Side-chain substitutions in a minibinder against a MOSC domain-containing protein

The target is a MOSC domain-containing protein from Eubacteriales.

Target sequence: MQSGYVESLQIQRKKGQPFECVTFVELEAGKGIAGDCHALGGEKQIALISSKSKQWIRKQETEGLCFRKFQENIVTQGIDYTLLNEGDILITDQAAIEIGPYTKRCFPECILRQTDRPCVLTSGTCFGKVIKSGKIQIGEQIRHIE

Starting binder: LEDYLMRRFRGDESAEYVLAHLYAYLARHGLNIDRLSRAQADEIQRALRELVRRRGGPDTAELLAAVDEILAIIRAQ

Co-folded model of the target and the binder:
Amino acid sequence: MQSGYVESLQIQRKKGQPFECVTFVELEAGKGIAGDCHALGGEKQIALISSKSKQWIRKQETEGLCFRKFQENIVTQGIDYTLLNEGDILITDQAAIEIGPYTKRCFPECILRQTDRPCVLTSGTCFGKVIKSGKIQIGEQIRHIE
Amino acid sequence: LEDYLMRRFRGDESAEYVLAHLYAYLARHGLNIDRLSRAQADEIQRALRELVRRRGGPDTAELLAAVDEILAIIRAQ
């Protein structure tokens, strides 16, 4: 059982517009983040990435296709995404997110794929569904429940 | 009631484990915790106890007790 914290939060209010950094979000069970255009239910209500993965991307001399395209709602610190499995739960003071089966799709056009180089976006990201409504704010503890 | 349970058991790792899986169950089955029939509560308790039994480990008895306590609170509401 691992524990970490929420490093940053972002939402996209309308498709085609840039993501906005926010200090808190309201999660709605079965839907996603209130005010986020992705809050339509389904399997990818919340996109998450580890801080380590974002740091790795910033250090790369060769830019993978998705480095600027992956759009996350929640950046976490202290959670090892390689230990997350489908059906695992991330719980905070008020809210809970169930980890889904989907990972970031890797395209054959990506220079990293074409040159057989590693990319953290497949192992350092995940998608989830809101299973308990509640507020999440920056700095809040987040715990991994298997 | 969901918010009450989260507050009541904050810091109790066994209860938090059970609550996380309770919320996952409610979401998966489209159930409202405030409108559970007696049969639905019985089925939830049985499912959570089975999940705990299959998980195993030295804390199984503590987790089973947490399931029973949480469902007792739910039935009392």

Every structure and binding outcome here is computed, and none has been measured.

1. Computationally, the binder carrying E16D and Y17Q binds far less well than its parent, the best design so far (here the starting binder). On the parent's helix 2, E16 forms a salt bridge with target R143 and Y17 rests against target I145. The candidate has no reliable bound structure. Aspartate shortens the acid's reach and glutamine removes an aromatic surface, so either could be responsible.

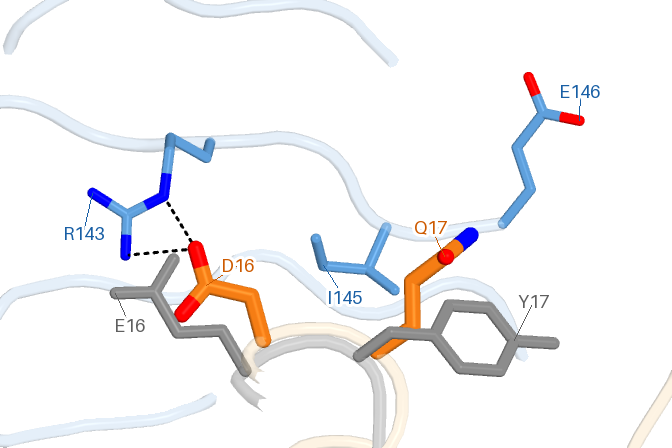
E16D and Y17Q beside target R143, I145 and E146, with old side chains gray, new ones orange and target residues blue. Dashes in these pictures mark polar contacts in a single prediction; the text counts only contacts that most of the models share.

2. Next is the M6F candidate, whose predicted binding is weaker than the parent's. On binder helix 1, M6 lies against target I91, Q94 and K132. Phenylalanine keeps Q94 and K132 but loses I91, perhaps because a rigid ring fits less well than flexible methionine. Elsewhere, binder E13 and E16 gain contact with target M1 and I91 respectively, while binder H21 loses its hydrogen bond to the target E146 backbone.

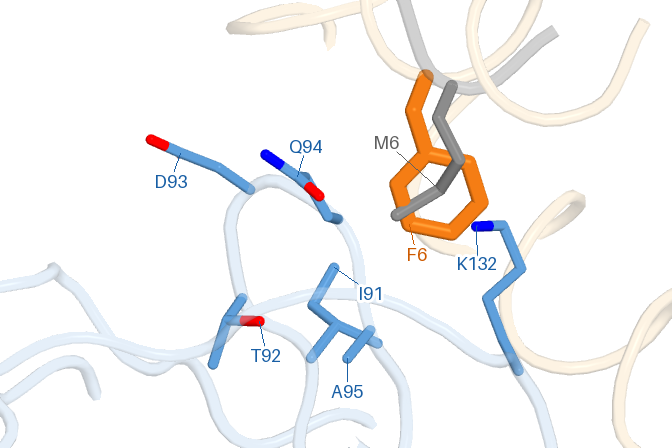
M6F among target I91, Q94 and K132.

3. Relative to the parent, Y23F with A24L makes the modelled interaction stronger. On binder helix 2, F23 covers target I131 and K132 as tyrosine does. Where alanine only grazes target I89, E98 and I131, leucine settles against them, and binder R28 gains a salt bridge to target E98. Fuller nonpolar coverage of these strands may help, though neither substitution can be credited alone. Both carry forward.

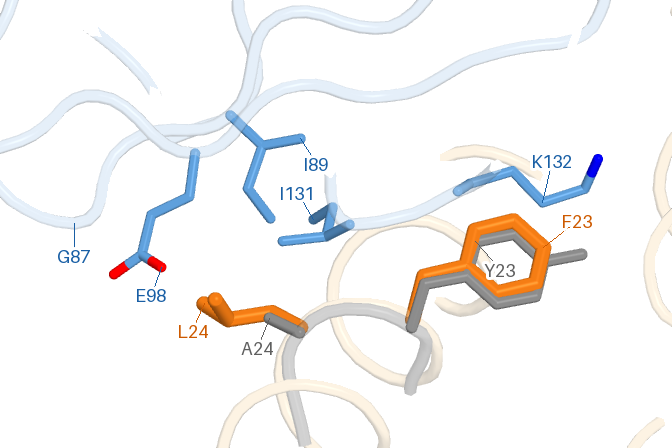
Y23F and A24L with target I89, E98, I131 and K132.

4. Put simply, E2K with A20V is predicted to make this binder stick far less tightly. In the parent, E2 on helix 1 touches target K132, and A20 on helix 2 nestles against target I89 and I145. The candidate cannot be placed with confidence. Lysine may repel target K132, and branched valine may crowd a space suited to alanine.

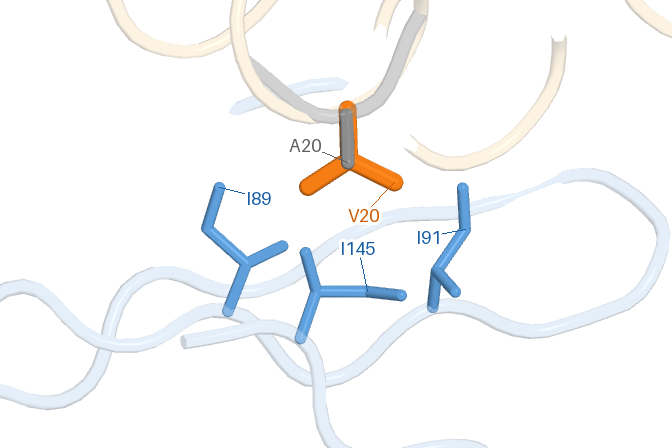
A20V overlaid on the parent's pose, near target I89, I91 and I145.

5. Here D3E with R28K sharply lowers predicted binding. On binder helix 1, glutamate preserves D3's salt bridge to target K132. On helix 2, lysine merely brushes target E98, losing arginine's salt bridge. That loss is the visible change, but the longer acid might also fit less comfortably. Conserving charge does not guarantee the same geometry.

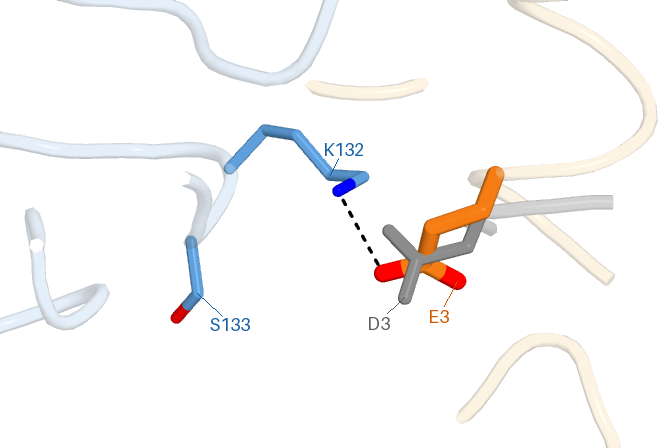
D3E beside target K132 and S133.

6. The binder with E2F and F23Y is predicted to underperform the parent by a wide margin. The parent's E2 and F23 both meet target K132, with F23 also against target I131, whereas the candidate has no dependable placement. A bulky ring at position 2 may be the greater problem, since the starting binder docks with Y23, but the effects are not separated.

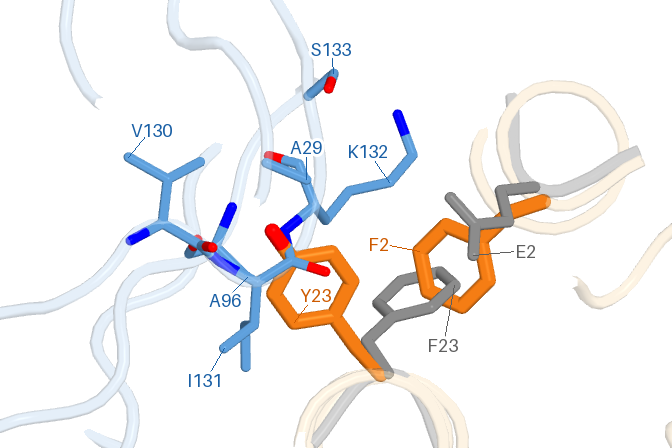
E2F and F23Y overlaid on the parent's pose, near target I131, K132 and S133.

7. In the calculations, the binder carrying D3S and R28A compares very unfavorably with the parent. Neutral serine and alanine cannot reproduce the salt bridges from binder D3 to target K132 and from binder R28 to target E98. No convincing complex emerges, possibly because charge pairing is removed from both helices at once.

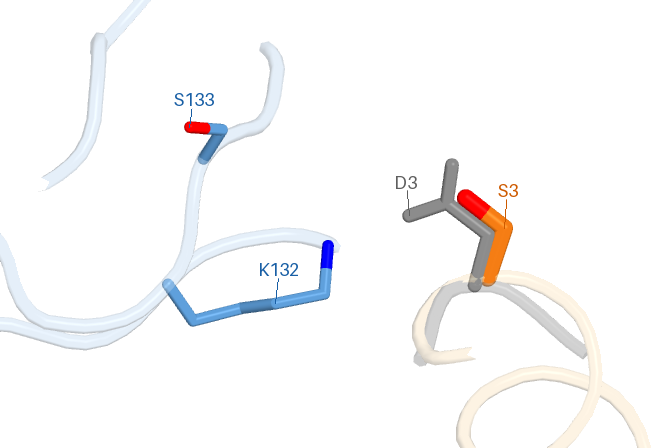
D3S overlaid on the parent's pose, beside target K132 and S133.

8. For the candidate with N32D and E62A, predicted binding is stronger than the parent's. Neither binder position, 32 in a loop or 62 on helix 4, consistently touches the target before or after. Binder R10 stops resting against target D93, but the contacts do not explain the gain. Both substitutions carry forward.

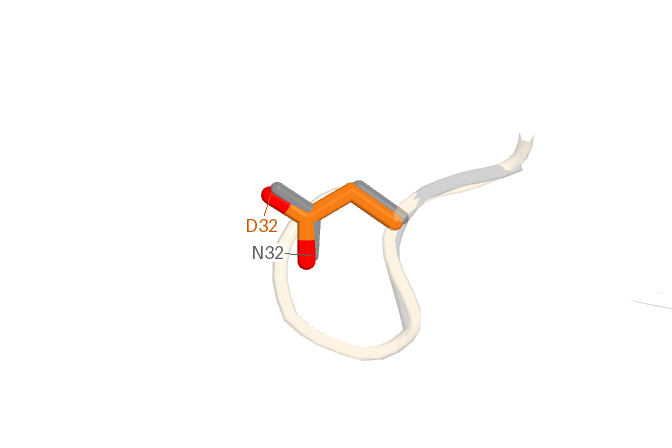
N32D, with no target residue close enough to draw.

9. Relative to the parent, A20L with F23I makes the computed interaction far weaker. Binder A20 fits against target I89 and I145, and binder F23 against target I131 and K132, but the candidate's placement is uncertain. Leucine may hold helix 2 away from the strands, while isoleucine may be a poor replacement for a flat ring.

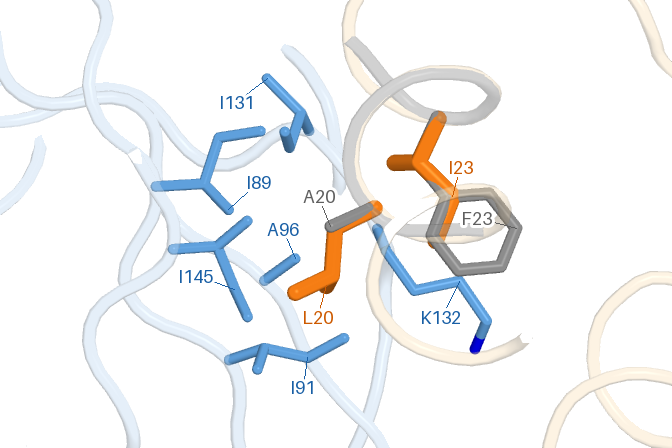
A20L and F23I overlaid on the parent's pose, near target I89, I131, K132 and I145.

10. In short, E2A is expected to make this binder stick more tightly. Alanine still touches target K132, although binder M6 no longer does. Glutamate makes no salt bridge here in the parent, so its charge seems dispensable, and a small, helix-favoring residue may suit the start of helix 1 better. E2A carries forward.

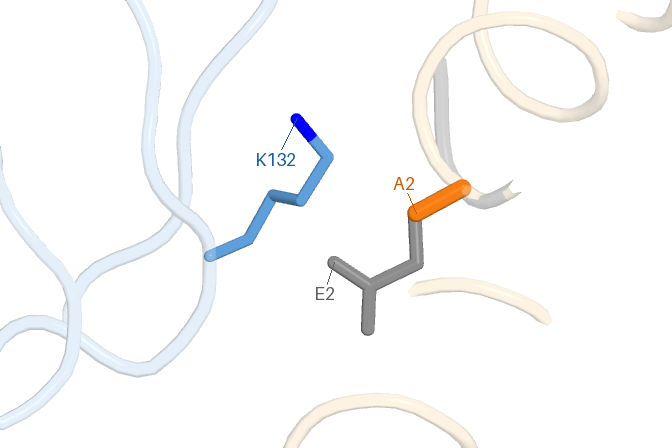
E2A beside target K132.

11. Here R38Q keeps predicted binding about steady. Neither arginine nor glutamine at this site on binder helix 3 makes lasting contact with the target, which probably explains why removing the charge matters little. The parent keeps R38.

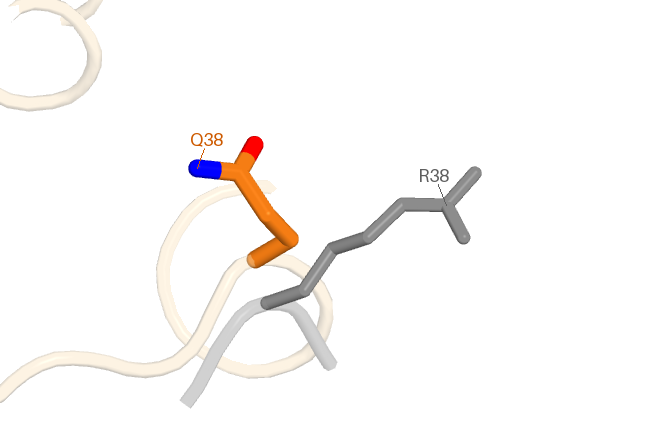
R38Q, with no target residue within drawing range.

12. The binder with R10H and R28N falls far short of the parent in predicted binding. In this parent, loop residue R10 lies against target D93 and forms a salt bridge with it, while binder R28 pairs with target E98. The candidate yields no trustworthy complex. Both replacements are shorter and largely uncharged, so they probably cannot engage those acids as arginine does.

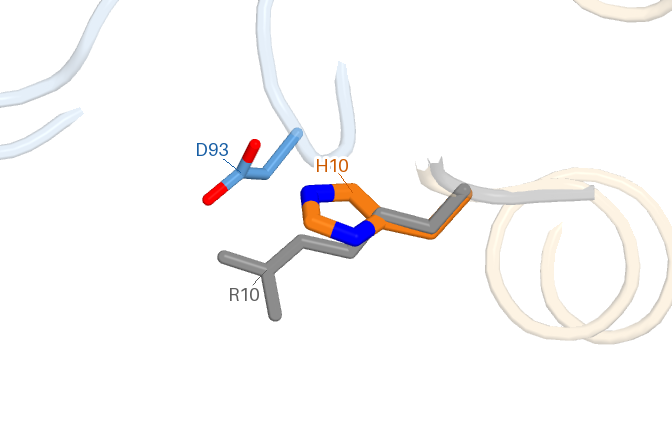
R10H overlaid on the parent's pose, beside target D93.

13. Computationally, the binder carrying L24A binds comparably to the parent. Alanine only skims target I89, E98 and I131, where leucine sits snugly, and the salt bridge from binder R28 to target E98 disappears. These contacts therefore look dispensable in this background, which cautions against crediting A24L alone in candidate 3 or blaming the R28 substitutions alone elsewhere. The parent keeps L24.

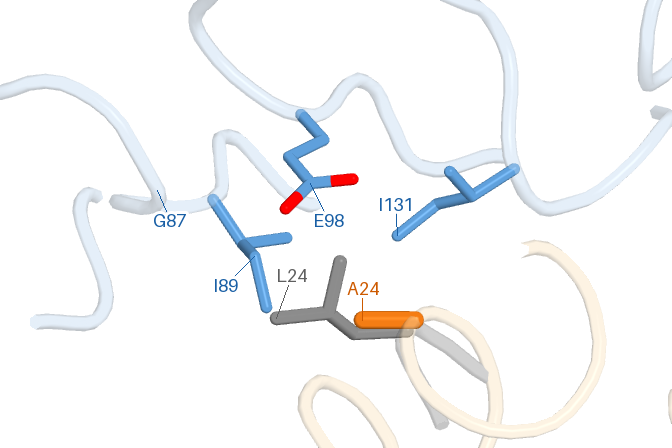
L24A with target G87, I89, E98 and I131.

14. The candidate assessed here has A20I and L24R, and its modelled binding is far weaker than the parent's. Binder I20 still meets target I89 and I145. R24 gives up leucine's contact with target I89 and I131, gaining a salt bridge to E98 and a hydrogen bond to the G87 backbone. Meanwhile, binder Y17 loses target I145, and binder H21 loses target I89 and the E146 backbone. The larger side chains may shift helix 2, costing more than the new polar contacts repay.

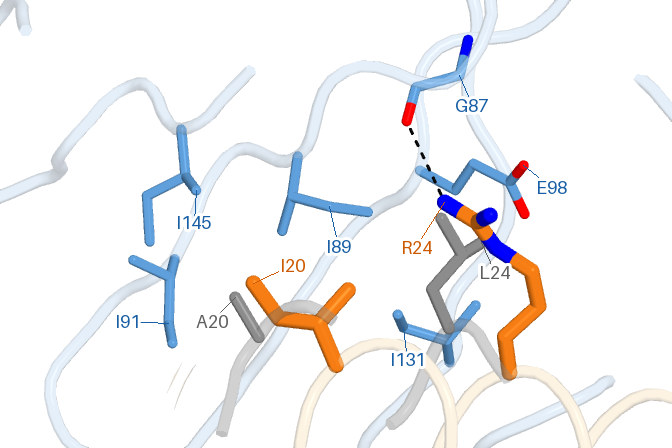
A20I and L24R among target G87, I89, E98, I131 and I145.

15. Relative to the parent, H29N with L51R makes the predicted interaction stronger. Position 29 on binder helix 2 has no persistent target contact either way. On helix 3, L51 also has none, but the longer arginine donates a hydrogen bond to the backbone of target E146. This is a plausible source of the gain, though it is not tested alone. Both substitutions carry forward.

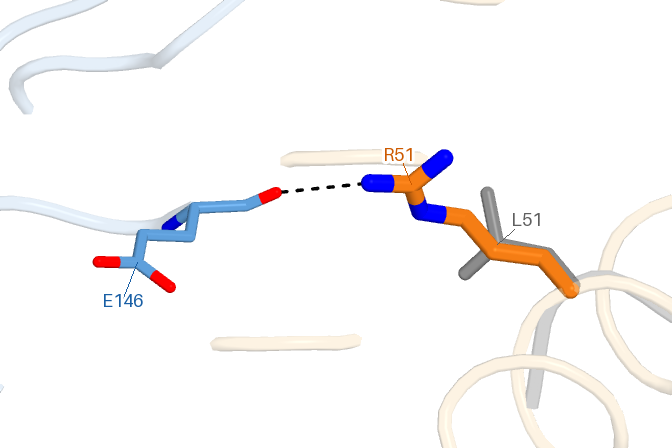
L51R beside target E146.

16. Put simply, Y17W with A20M makes this binder stick far less tightly in the model. Tryptophan retains tyrosine's contact with target I145, while methionine meets target I89 and I91 in place of alanine's I89 and I145. Binder L24 loses target I89, and binder R10 trades packing against target D93 for a hydrogen bond to its backbone. Extra bulk may again disturb the seating of helix 2.

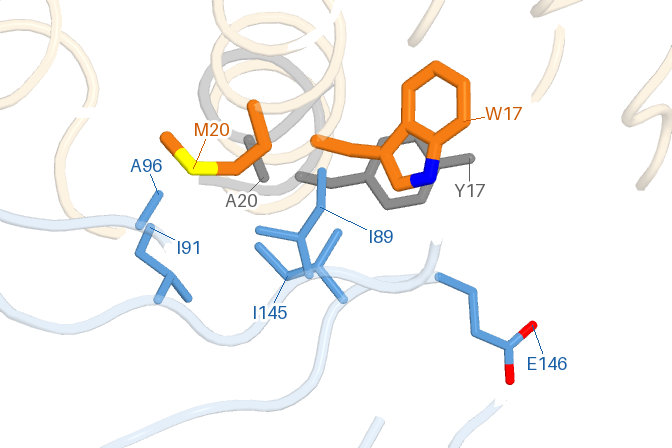
Y17W and A20M with target I89, I91, I145 and E146.

17. Here E16H with F23Q greatly lowers computed binding. Histidine removes the acid that pairs with target R143, and glutamine puts a polar amide where the binder's ring covers target I131 and K132. With no reliable bound structure for the candidate, either loss could be responsible.

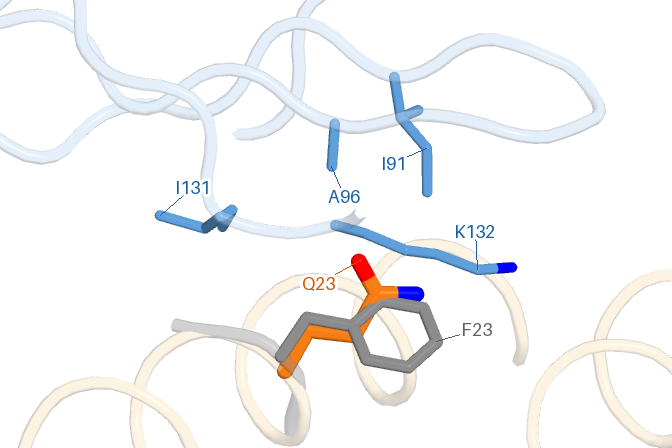
F23Q near target I91, A96, I131 and K132.

The best design overall is candidate 15, which carries E2A, Y23F, A24L, H29N, N32D, L51R and E62A. Its interface is confidently modelled, and it is predicted to bind far better than the starting binder.

Final binder: LADYLMRRFRGDESAEYVLAHLFLYLARNGLDIDRLSRAQADEIQRALRERVRRRGGPDTAALLAAVDEILAIIRAQ

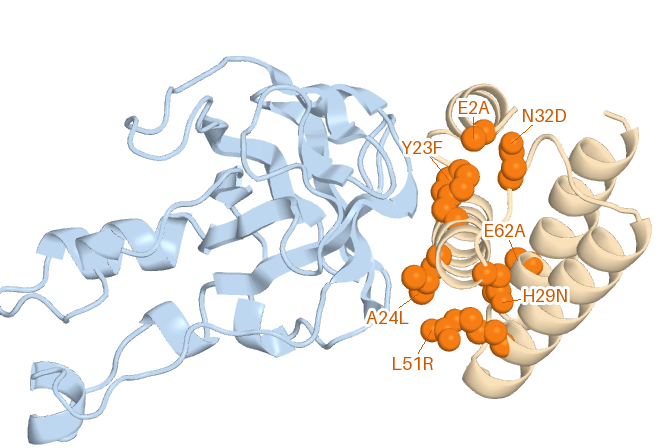
The final complex, with the target pale blue, the binder pale orange and side chains that differ from the start as orange spheres.

The predictions favor a binder whose helix 2 lies closely over target I89, I131 and I145. That means alanine at binder position 20 and phenylalanine at 23, supported by Y17, H21 and A27, with either leucine or alanine at 24. On helix 1, they favor small, neutral A2 beside target K132 and flexible M6 against target I91 and Q94.

Around that patch, the favored design pairs binder acids D3 and E16 with target K132 and R143, and places binder arginines R10, R28 and R51 at target D93, E98 and the E146 backbone, although the R28 salt bridge appears dispensable. The predictions argue against a phenyl ring at binder position 6, trading away the ring at 23, disturbing several charge pairs together, and enlarging A20. Every candidate with a larger residue at 20 fares far worse, though each also carries another substitution, so the need for a small side chain remains an inference.